# Editing a minibinder against a DNA methyltransferase domain protein

The target is a methylated-DNA-[protein]-cysteine S-methyltransferase DNA binding domain-containing protein from Alphaproteobacteria.

Target sequence: MVHVIPPGAPGYREANGGAMVVSSPAEVDEFVRRIGPGEVATLDDLRAALARRHGVETACPVSTAIFAGMSARAAEELRHAGQAAEQLTPWWRVLKRGGFLNPKLPGGVERQKMLLEAEGVRVSPLRKQLAVFDYEARWPADL

Starting minibinder sequence: MPEIISEEDLKELKELGKGGPSLLKAFVEAGNDYEKLRKAIEDFADEPLSEEEMEFAARIASLQAYRGYREFLEEWKRRRR

Structure prediction before any mutation:
């Protein structure tokens, strides 16, 4: 169940003067599944797509990040239970702002790097972190 | 701090979470303990949150996580078939 925050609601800078959607775990999972092999998207890209679907100015950054993390952890539990990689929500294709890998995802940045490189996505050092330098060229067609 | 999740709902989530992803466990263990809940939320945020933003996130995003998890897992299982 998604929740729309009306314009001018107190407590959120992102909703200042505009409406904001708080998505759901299932909806965020659906959007992550739209990122194809060799493509990547940032959390901000997911938020923009959610806002577009719901006709609002923005999507909640905290809930979107939490729900993407739920997709990642649920996919890893299913992988451990025998689900084939092609059937898993492709959580490793979700990047932080600026194209950075996310150490909070299952297996840390090294696992995300390995999964991205297996799809031909180059991962490089930047500012003592790992990033996909060409992430803007890899945006999903269907997001 | 006002109660974020009823004790009845928390009891249901504990049962549901016994086979679920570890993220749900962290929120279930936090329950209505705001400092534990704050830490769980901060682990997923990309940027620092103001106290007002954190309180909003605790009420709305955490409730959506608790209420939406069952639906998410059922949908995922359905798609496996």
């Amino acid at each position: 169940m998604v929740h729309v925050i009306p314009p001018g609601a107190p407590g959120y800078r992102e909703a200042n003067g505009g409406a904001m959607v708080v998505s759901s775990p299932a909806e965020v999972d659906e959007f992550v599944r739209r990122i194809g092999p060799g493509e990547v998207a940032t959390l901000d890209d997911l938020r923009a797509a959610l806002a577009r679907r719901h006709g609002v100015e923005t999507a909640c950054p905290v809930s979107t990040a939490i729900f993407a993390g739920m997709s990642a952890r649920a996919a890893e539990e299913l992988r451990h239970a025998g689900q084939a990689a092609e059937q898993l929500t492709p959580w490793w294709r979700v990047l932080k702002r600026g194209g950075f890998l996310n150490p909070k995802l299952p297996g840390g940045v090294e696992r995300q790097k390995m999964l991205l490189e297996a799809e031909g996505v180059r991962v490089s050092p930047l500012r003592k972190q790992l990033a996909v330098f060409d992430y803007e060229a890899r945006w999903p067609a269907d997001l | 701090m006002p109660e974020i999740i009823s004790e009845e709902d928390l009891k249901e989530l504990k049962e549901l979470g016994k086979g679920g992803p570890s993220l749900l466990k962290a929120f279930v263990e936090a329950g209505n303990d705001y400092e534990k809940l704050r830490k769980a939320i901060e682990d997923f945020a990309d940027e620092p949150l103001s106290e007002e933003e954190m309180e909003f996130a605790a009420r709305i995003a955490s409730l959506q996580a608790y209420r939406g998890y069952r639906e998410f897992l059922e949908e995922w299982k359905r798609r496996r078939r």

All structures here, and all verdicts on whether an edit helps, harms or maintains binding, are computed rather than measured.

Variant 1. Pro21Asn, in a binder loop, makes the modelled interaction weaker. The proline rests against target Ala74, whereas the variant cannot be placed reliably on the target. Asparagine is more polar and flexible, so it may sacrifice both a small nonpolar contact and the loop's stiffness. The starting design remains the baseline, the best design so far and the one that receives the next edit.

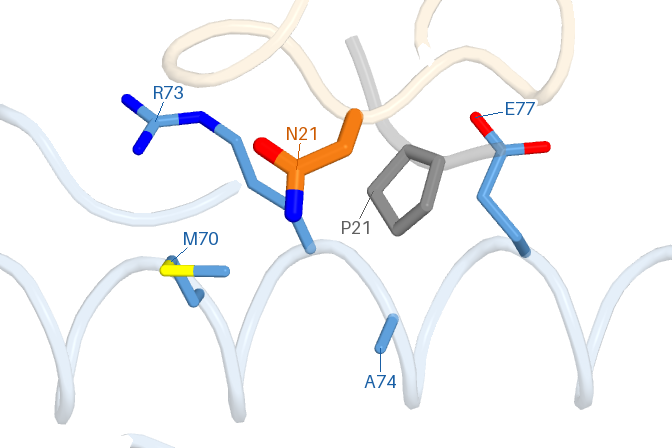
Pro21Asn laid onto the baseline's pose, with the old side chain in gray, the new one in orange and target Met70, Arg73, Ala74 and Glu77 in blue. Only one of the repeated predictions is pictured each time, with dashes for its possible hydrogen bonds; some don't hold up in repeat predictions, and the text doesn't count them.

Variant 2. With Ala57Leu/Arg79Ser, both in the binder's fourth helix, the predicted interaction weakens. In the baseline, Ala57 touches target Val62, and Arg79 lies against target Arg33 despite their shared positive charge. No dependable binding arrangement emerges for the variant. Leucine may crowd a tight spot, or serine may give up useful packing, but the two effects cannot be separated. Both edits are dropped.

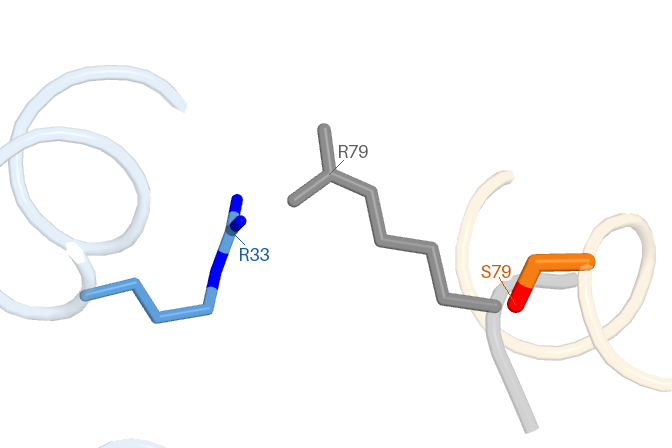
Arg79Ser laid onto the baseline's pose, beside target Arg33.

Variant 3. Phe72Val, also in the fourth helix, weakens the modelled interaction. The phenylalanine ring spans target Pro25, Asp29 and Ala74, and with valine the binder's placement becomes uncertain. Valine is still hydrophobic but probably too short to bridge these separate stretches of the target chain, so Phe72 stays.

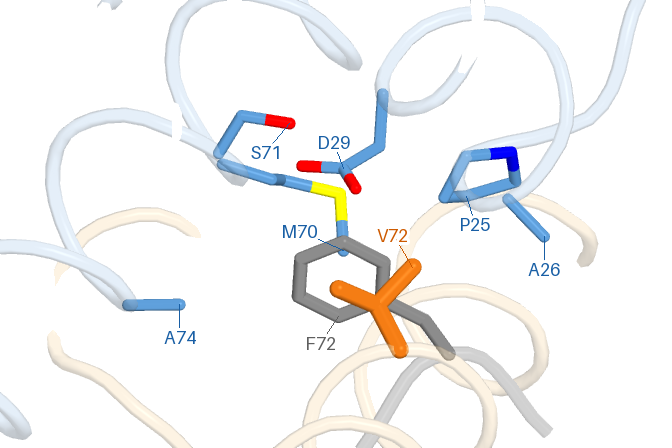
Phe72Val among target Pro25, Asp29, Met70 and Ala74.

Variant 4. Phe27Asp, in the binder's second helix, gives a weaker computed interaction. Phe27 leans on target Ile66, while the aspartate variant has no trustworthy docked structure. A charged group is costly to remove from water, and isoleucine offers it no polar partner, which may explain the loss. The baseline is unchanged.

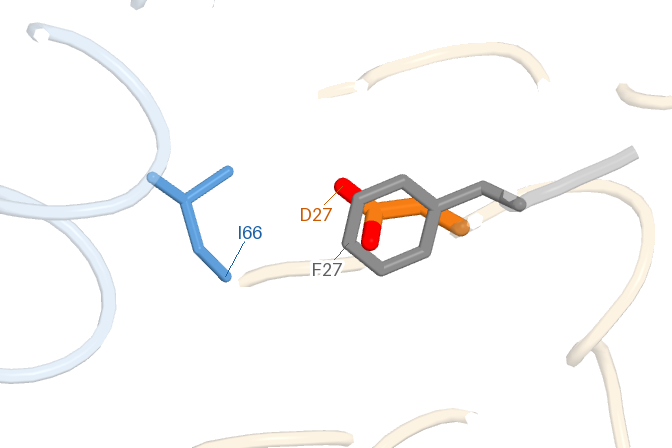
Phe27Asp next to target Ile66.

Variant 5. Phe44Asn/Glu52Lys alters the binder's third and fourth helices, and the modelled interaction gets weaker. Phe44 lies across target Ile66, Gly69 and Arg73, while Glu52 only grazes target Gly11. The pair removes an aromatic ring and reverses a charge, but the resulting complex is too uncertain to interpret, and neither edit can be blamed alone. The pair is set aside.

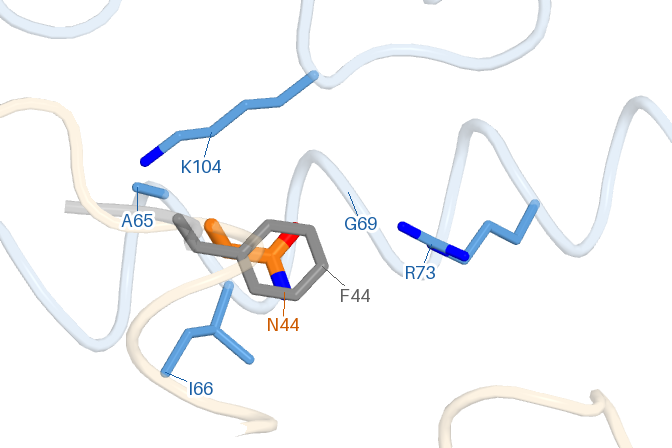
Phe44Asn with target Ile66, Gly69, Arg73 and Lys104.

Variant 6. Gln64Glu/Trp76Phe, both in the fourth helix, leaves the predicted interaction weaker. Gln64 hydrogen-bonds to the backbone of target Met1 and Ser23 and touches Val22 and Phe67, while Trp76 covers target Leu78. The variant settles into no convincing position. Glutamate loses the amide's hydrogen-bond donor and phenylalanine has less reach than tryptophan, so either could contribute. Neither is kept.

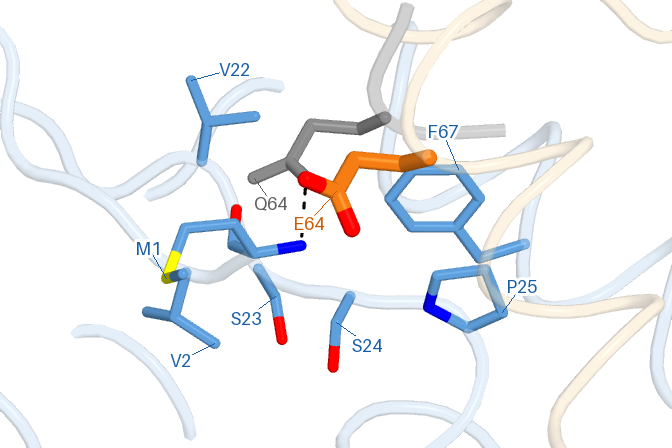
Gln64Glu near target Met1, Val22, Ser23 and Phe67.

Variant 7. With Trp76Arg, the modelled interaction is weaker. The broad ring that meets target Leu78 gives way to a flexible, charged chain, and the binder can no longer be docked with confidence. Because this edit comes alone, it suggests that the position benefits from a large hydrophobic surface. The baseline keeps its tryptophan.

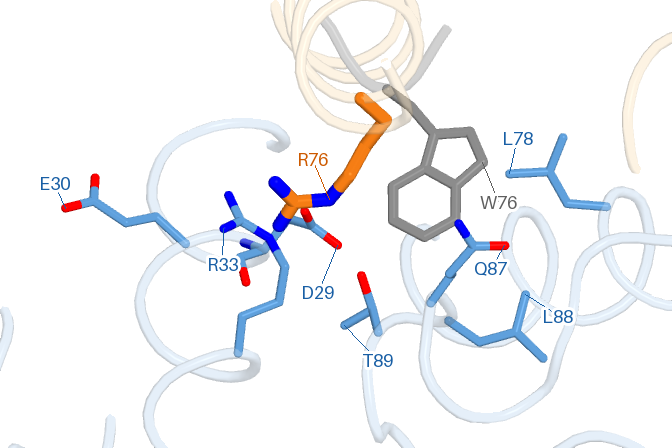
Trp76Arg laid onto the baseline's pose, with target Asp29, Arg33, Leu78 and Thr89.

Variant 8. Ala45Tyr, in the loop after the binder's third helix, makes the modelled interaction stronger. Alanine offers a backbone hydrogen bond to target Lys104, whereas tyrosine lies against target Pro61, Val62 and Ala65. Its ring plausibly covers a nonpolar patch that a methyl group cannot reach. Binder Asp46 also gains a salt bridge to target Lys96 and a contact with Lys104, although binder Ala61 loses touch with target Ser63. This becomes the baseline.

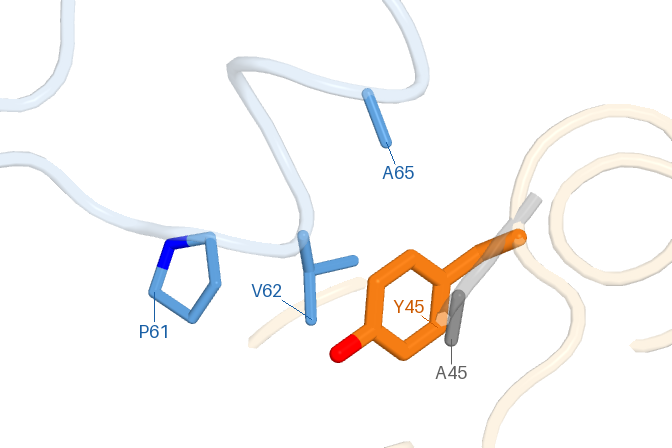
Ala45Tyr with target Pro61, Val62 and Ala65.

Variant 9. Phe44Asn/Trp76Glu weakens the computed interaction relative to the new baseline. Two binder rings disappear together: Phe44 from target Ile66, Gly69 and Arg73, and Trp76 from target Ala74 and Leu78. No reliable complex shows what replaces them. Glutamate seems ill suited to the nonpolar neighbours of position 76, in line with the arginine result, though this pair does not isolate it. The baseline stands.

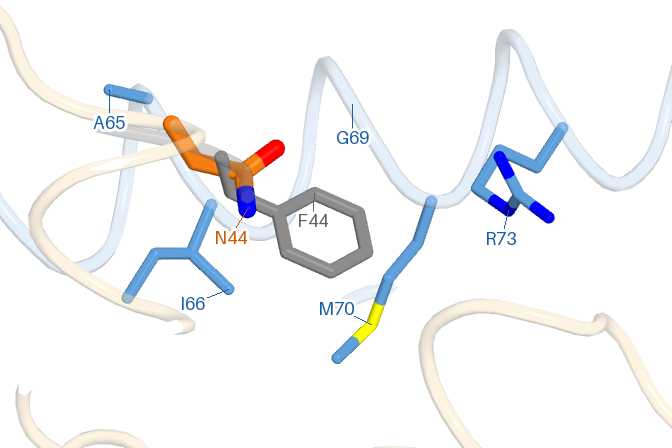
Phe44Asn beside target Ile66, Gly69, Met70 and Arg73.

Variant 10. With Ile60Val/Ala61Val, at adjacent sites in the fourth helix, the predicted interaction strengthens. Position 60 goes from resting on target Val22 to just brushing His3, Ile5 and Val22. Position 61 goes from a glancing contact with target Ile66 to packing against Ser63, and binder Ala65 now meets target Phe67. Shifting bulk along the helix may seat it better, but the credit belongs to the pair. Both edits carry forward.

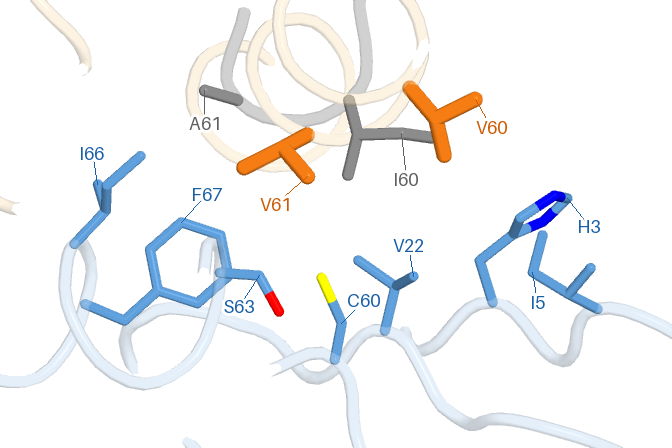
Ile60Val/Ala61Val with target His3, Ile5, Val22, Ser63, Ile66 and Phe67.

Variant 11. Pro21Ile/Glu71Asp produces a weaker modelled interaction. Isoleucine loses the loop proline's contact with target Ala74 and merely skims Glu77. In the fourth helix, Glu71 touches target Ala26, but the shorter aspartate finds no consistent partner. Binder Ser22 also loses its hydrogen bond to target Glu77, and binder Ala65 leaves target Phe67. Proline may hold the loop in a useful shape, although either edit could matter. Both are discarded.

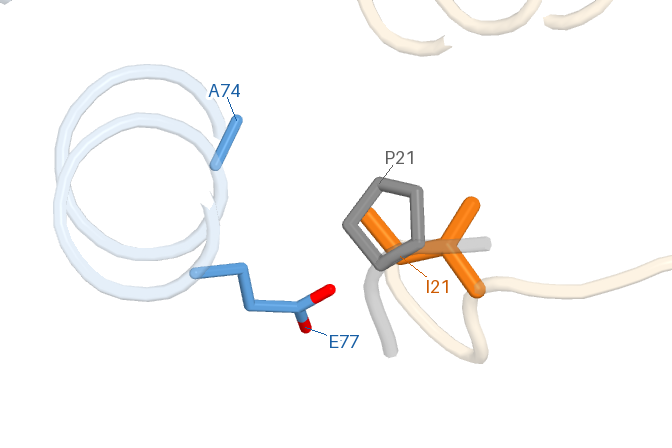
Pro21Ile near target Ala74 and Glu77.

Variant 12. Phe44Asn, on its own, strengthens the modelled interaction. The ring's packing against target Ile66, Gly69 and Arg73 is exchanged for a hydrogen bond to Arg73, a natural partner for an amide oxygen. Binder Val61 gains target Val62 and Ile66, and binder Asp46 gains target Pro103, while binder Ile41 and Ala65 lose target Ile66 and Phe67 respectively. The edit joins the baseline. The losses in variants 5 and 9 may therefore reflect the accompanying edits or the different baselines.

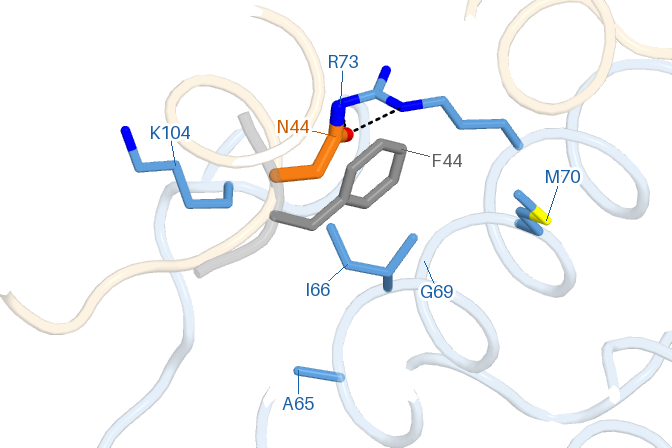
Phe44Asn among target Ala65, Ile66, Gly69 and Arg73.

Variant 13. After Val60Leu/Gln64Trp, the computed interaction is weaker. Leucine keeps target Val22 and adds Ile5. Tryptophan, however, touches only target Met1, giving up glutamine's hydrogen bonds to the backbone of Met1, Val22 and Ser23 along with its surrounding packing. Binder Val61 also loses target Val62 and Phe67. The missing hydrogen bonds seem the likelier cause, though leucine is not tested separately. Neither edit is retained.

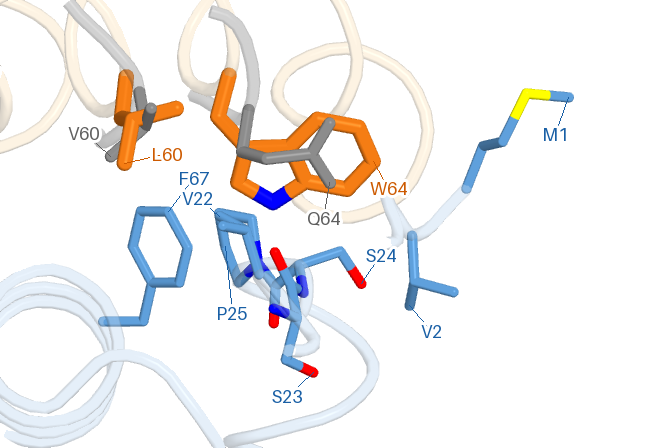
Gln64Trp/Val60Leu with target Met1, Val22, Ser23 and Phe67.

Variant 14. Ala57Trp/Arg67Met, both in the fourth helix, weakens the predicted interaction. Tryptophan extends alanine's contact with target Val62 to Met20 and Cys60, while position 67 touches target Met1 with either side chain. Binder Phe56 loses target Met20 and picks up Pro10. The large ring may displace its neighbour, or the lost arginine charge may matter. Despite the wider contact, the baseline stays as it is.

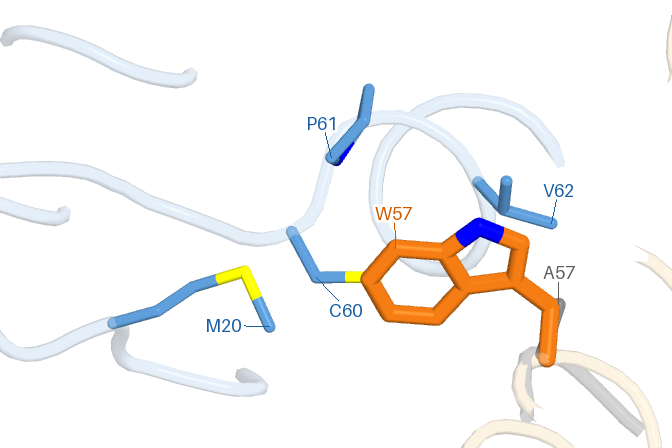
Ala57Trp with target Met20, Cys60, Pro61 and Val62.

Variant 15. Phe27Lys makes the modelled interaction much weaker. Phenylalanine sits against target Ile66 and Met70, but lysine hardly reaches Ile66. Binder Ile41 and Asn44 pick up contacts with that isoleucine, while contacts with target Val2, Val62 and Pro103 are lost elsewhere. Since both a negative and a positive residue fare poorly here, the patch appears to favor a hydrophobic partner. Phe27 remains.

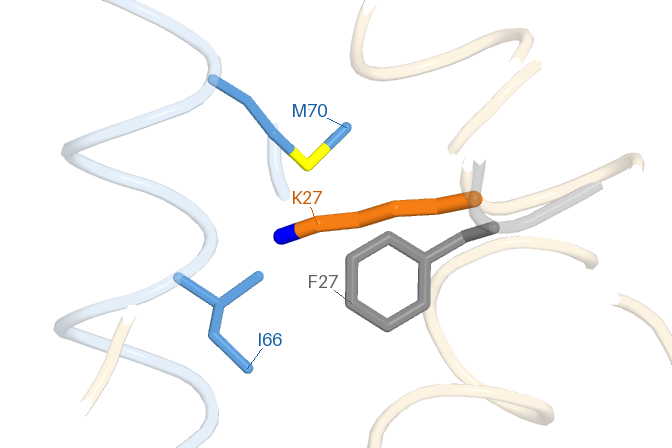
Phe27Lys beside target Ile66 and Met70.

Variant 16. With Gln64Ser/Glu71Trp, the computed interaction gets weaker. Serine retains the hydrogen bond to target Ser23's backbone and the contact with Phe67, but loses the bonds to Met1 and Val22. Trp71 keeps target Ala26 and adds Asp29. Elsewhere, binder Arg67 gains a hydrogen bond to target His3, and binder Trp76 loses one to target Ala74's backbone. Serine may be too short to do glutamine's job, though the pairing leaves this open. Both edits are dropped.

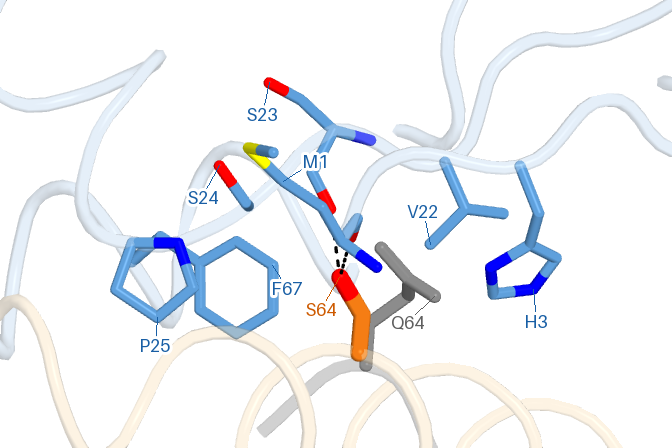
Gln64Ser near target Met1, His3, Val22, Ser23 and Phe67.

Variant 17. Ala40Ile/Glu52His, in the third and fourth helices, makes the modelled interaction much stronger. Ala40 and Glu52 only brush target Ile66 and Gly11 respectively, and neither replacement holds a lasting target contact, so their own contacts do not explain the gain. Elsewhere, binder Ile41, Ala65 and Phe72 gain packing against target Ile66, Phe67 and Met70 respectively, which hints at an indirect effect on how the helices sit. Both edits are kept.

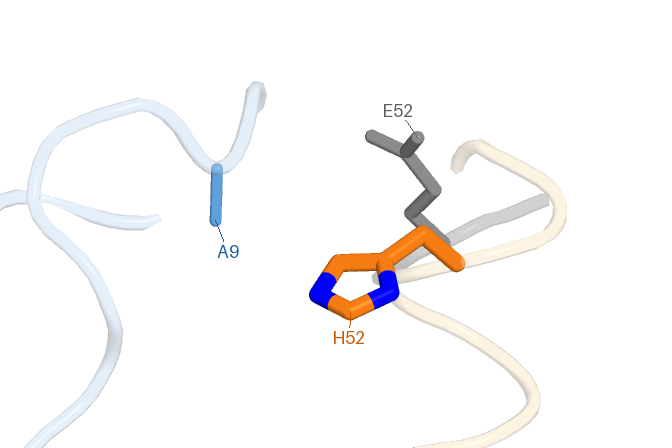
Glu52His with target Ala9.

The best design overall is variant 17, which carries Ala40Ile/Phe44Asn/Ala45Tyr/Glu52His/Ile60Val/Ala61Val. Its modelled interaction is much stronger than that of the start, and its interface is predicted with confidence.

Final sequence: MPEIISEEDLKELKELGKGGPSLLKAFVEAGNDYEKLRKIIEDNYDEPLSEHEMEFAARVVSLQAYRGYREFLEEWKRRRR

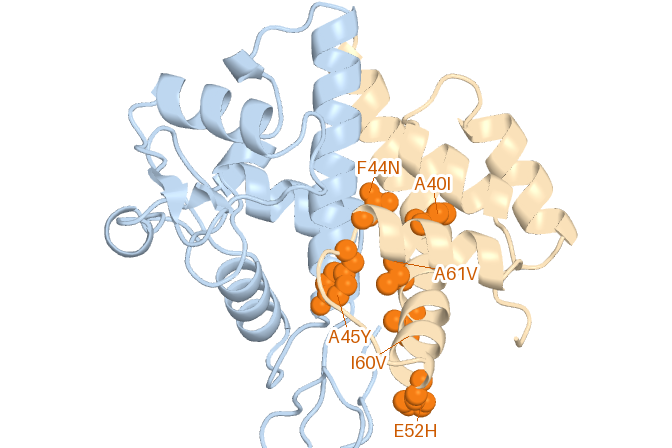
The whole final complex, with the target in pale blue, the binder in pale orange and the side chains that differ from the start as orange spheres.

The predictions favor a binder that covers the target's hydrophobic ridge of Val62, Ile66, Phe67 and Met70. Binder Leu23, Leu24, Phe27, Ile41, Leu49, Ala57, Val61 and Ala65 supply that nonpolar cover, and Tyr45 extends it over target Pro61 and Ala65. Large aromatic side chains are also favored at binder positions 72 and 76, where phenylalanine bridges target Pro25 and Ala74 and tryptophan lies on Ala74 and Leu78.

Polar side chains are favored where they have a specific partner. Binder Gln64 bonds to the backbone of target Val22 and Ser23, while binder Asn44, Asp46 and Ser22 pair with target Arg73, Lys96 and Glu77 respectively. The binder's valines at 60 and 61 are supported only as a pair, as are Ile40 and His52.

The predictions argue against putting a charge at binder position 27 or 76, shrinking Phe72 or replacing Pro21. More tentatively, since the evidence comes from paired edits, they favor keeping position 57 small and leaving glutamine at position 64.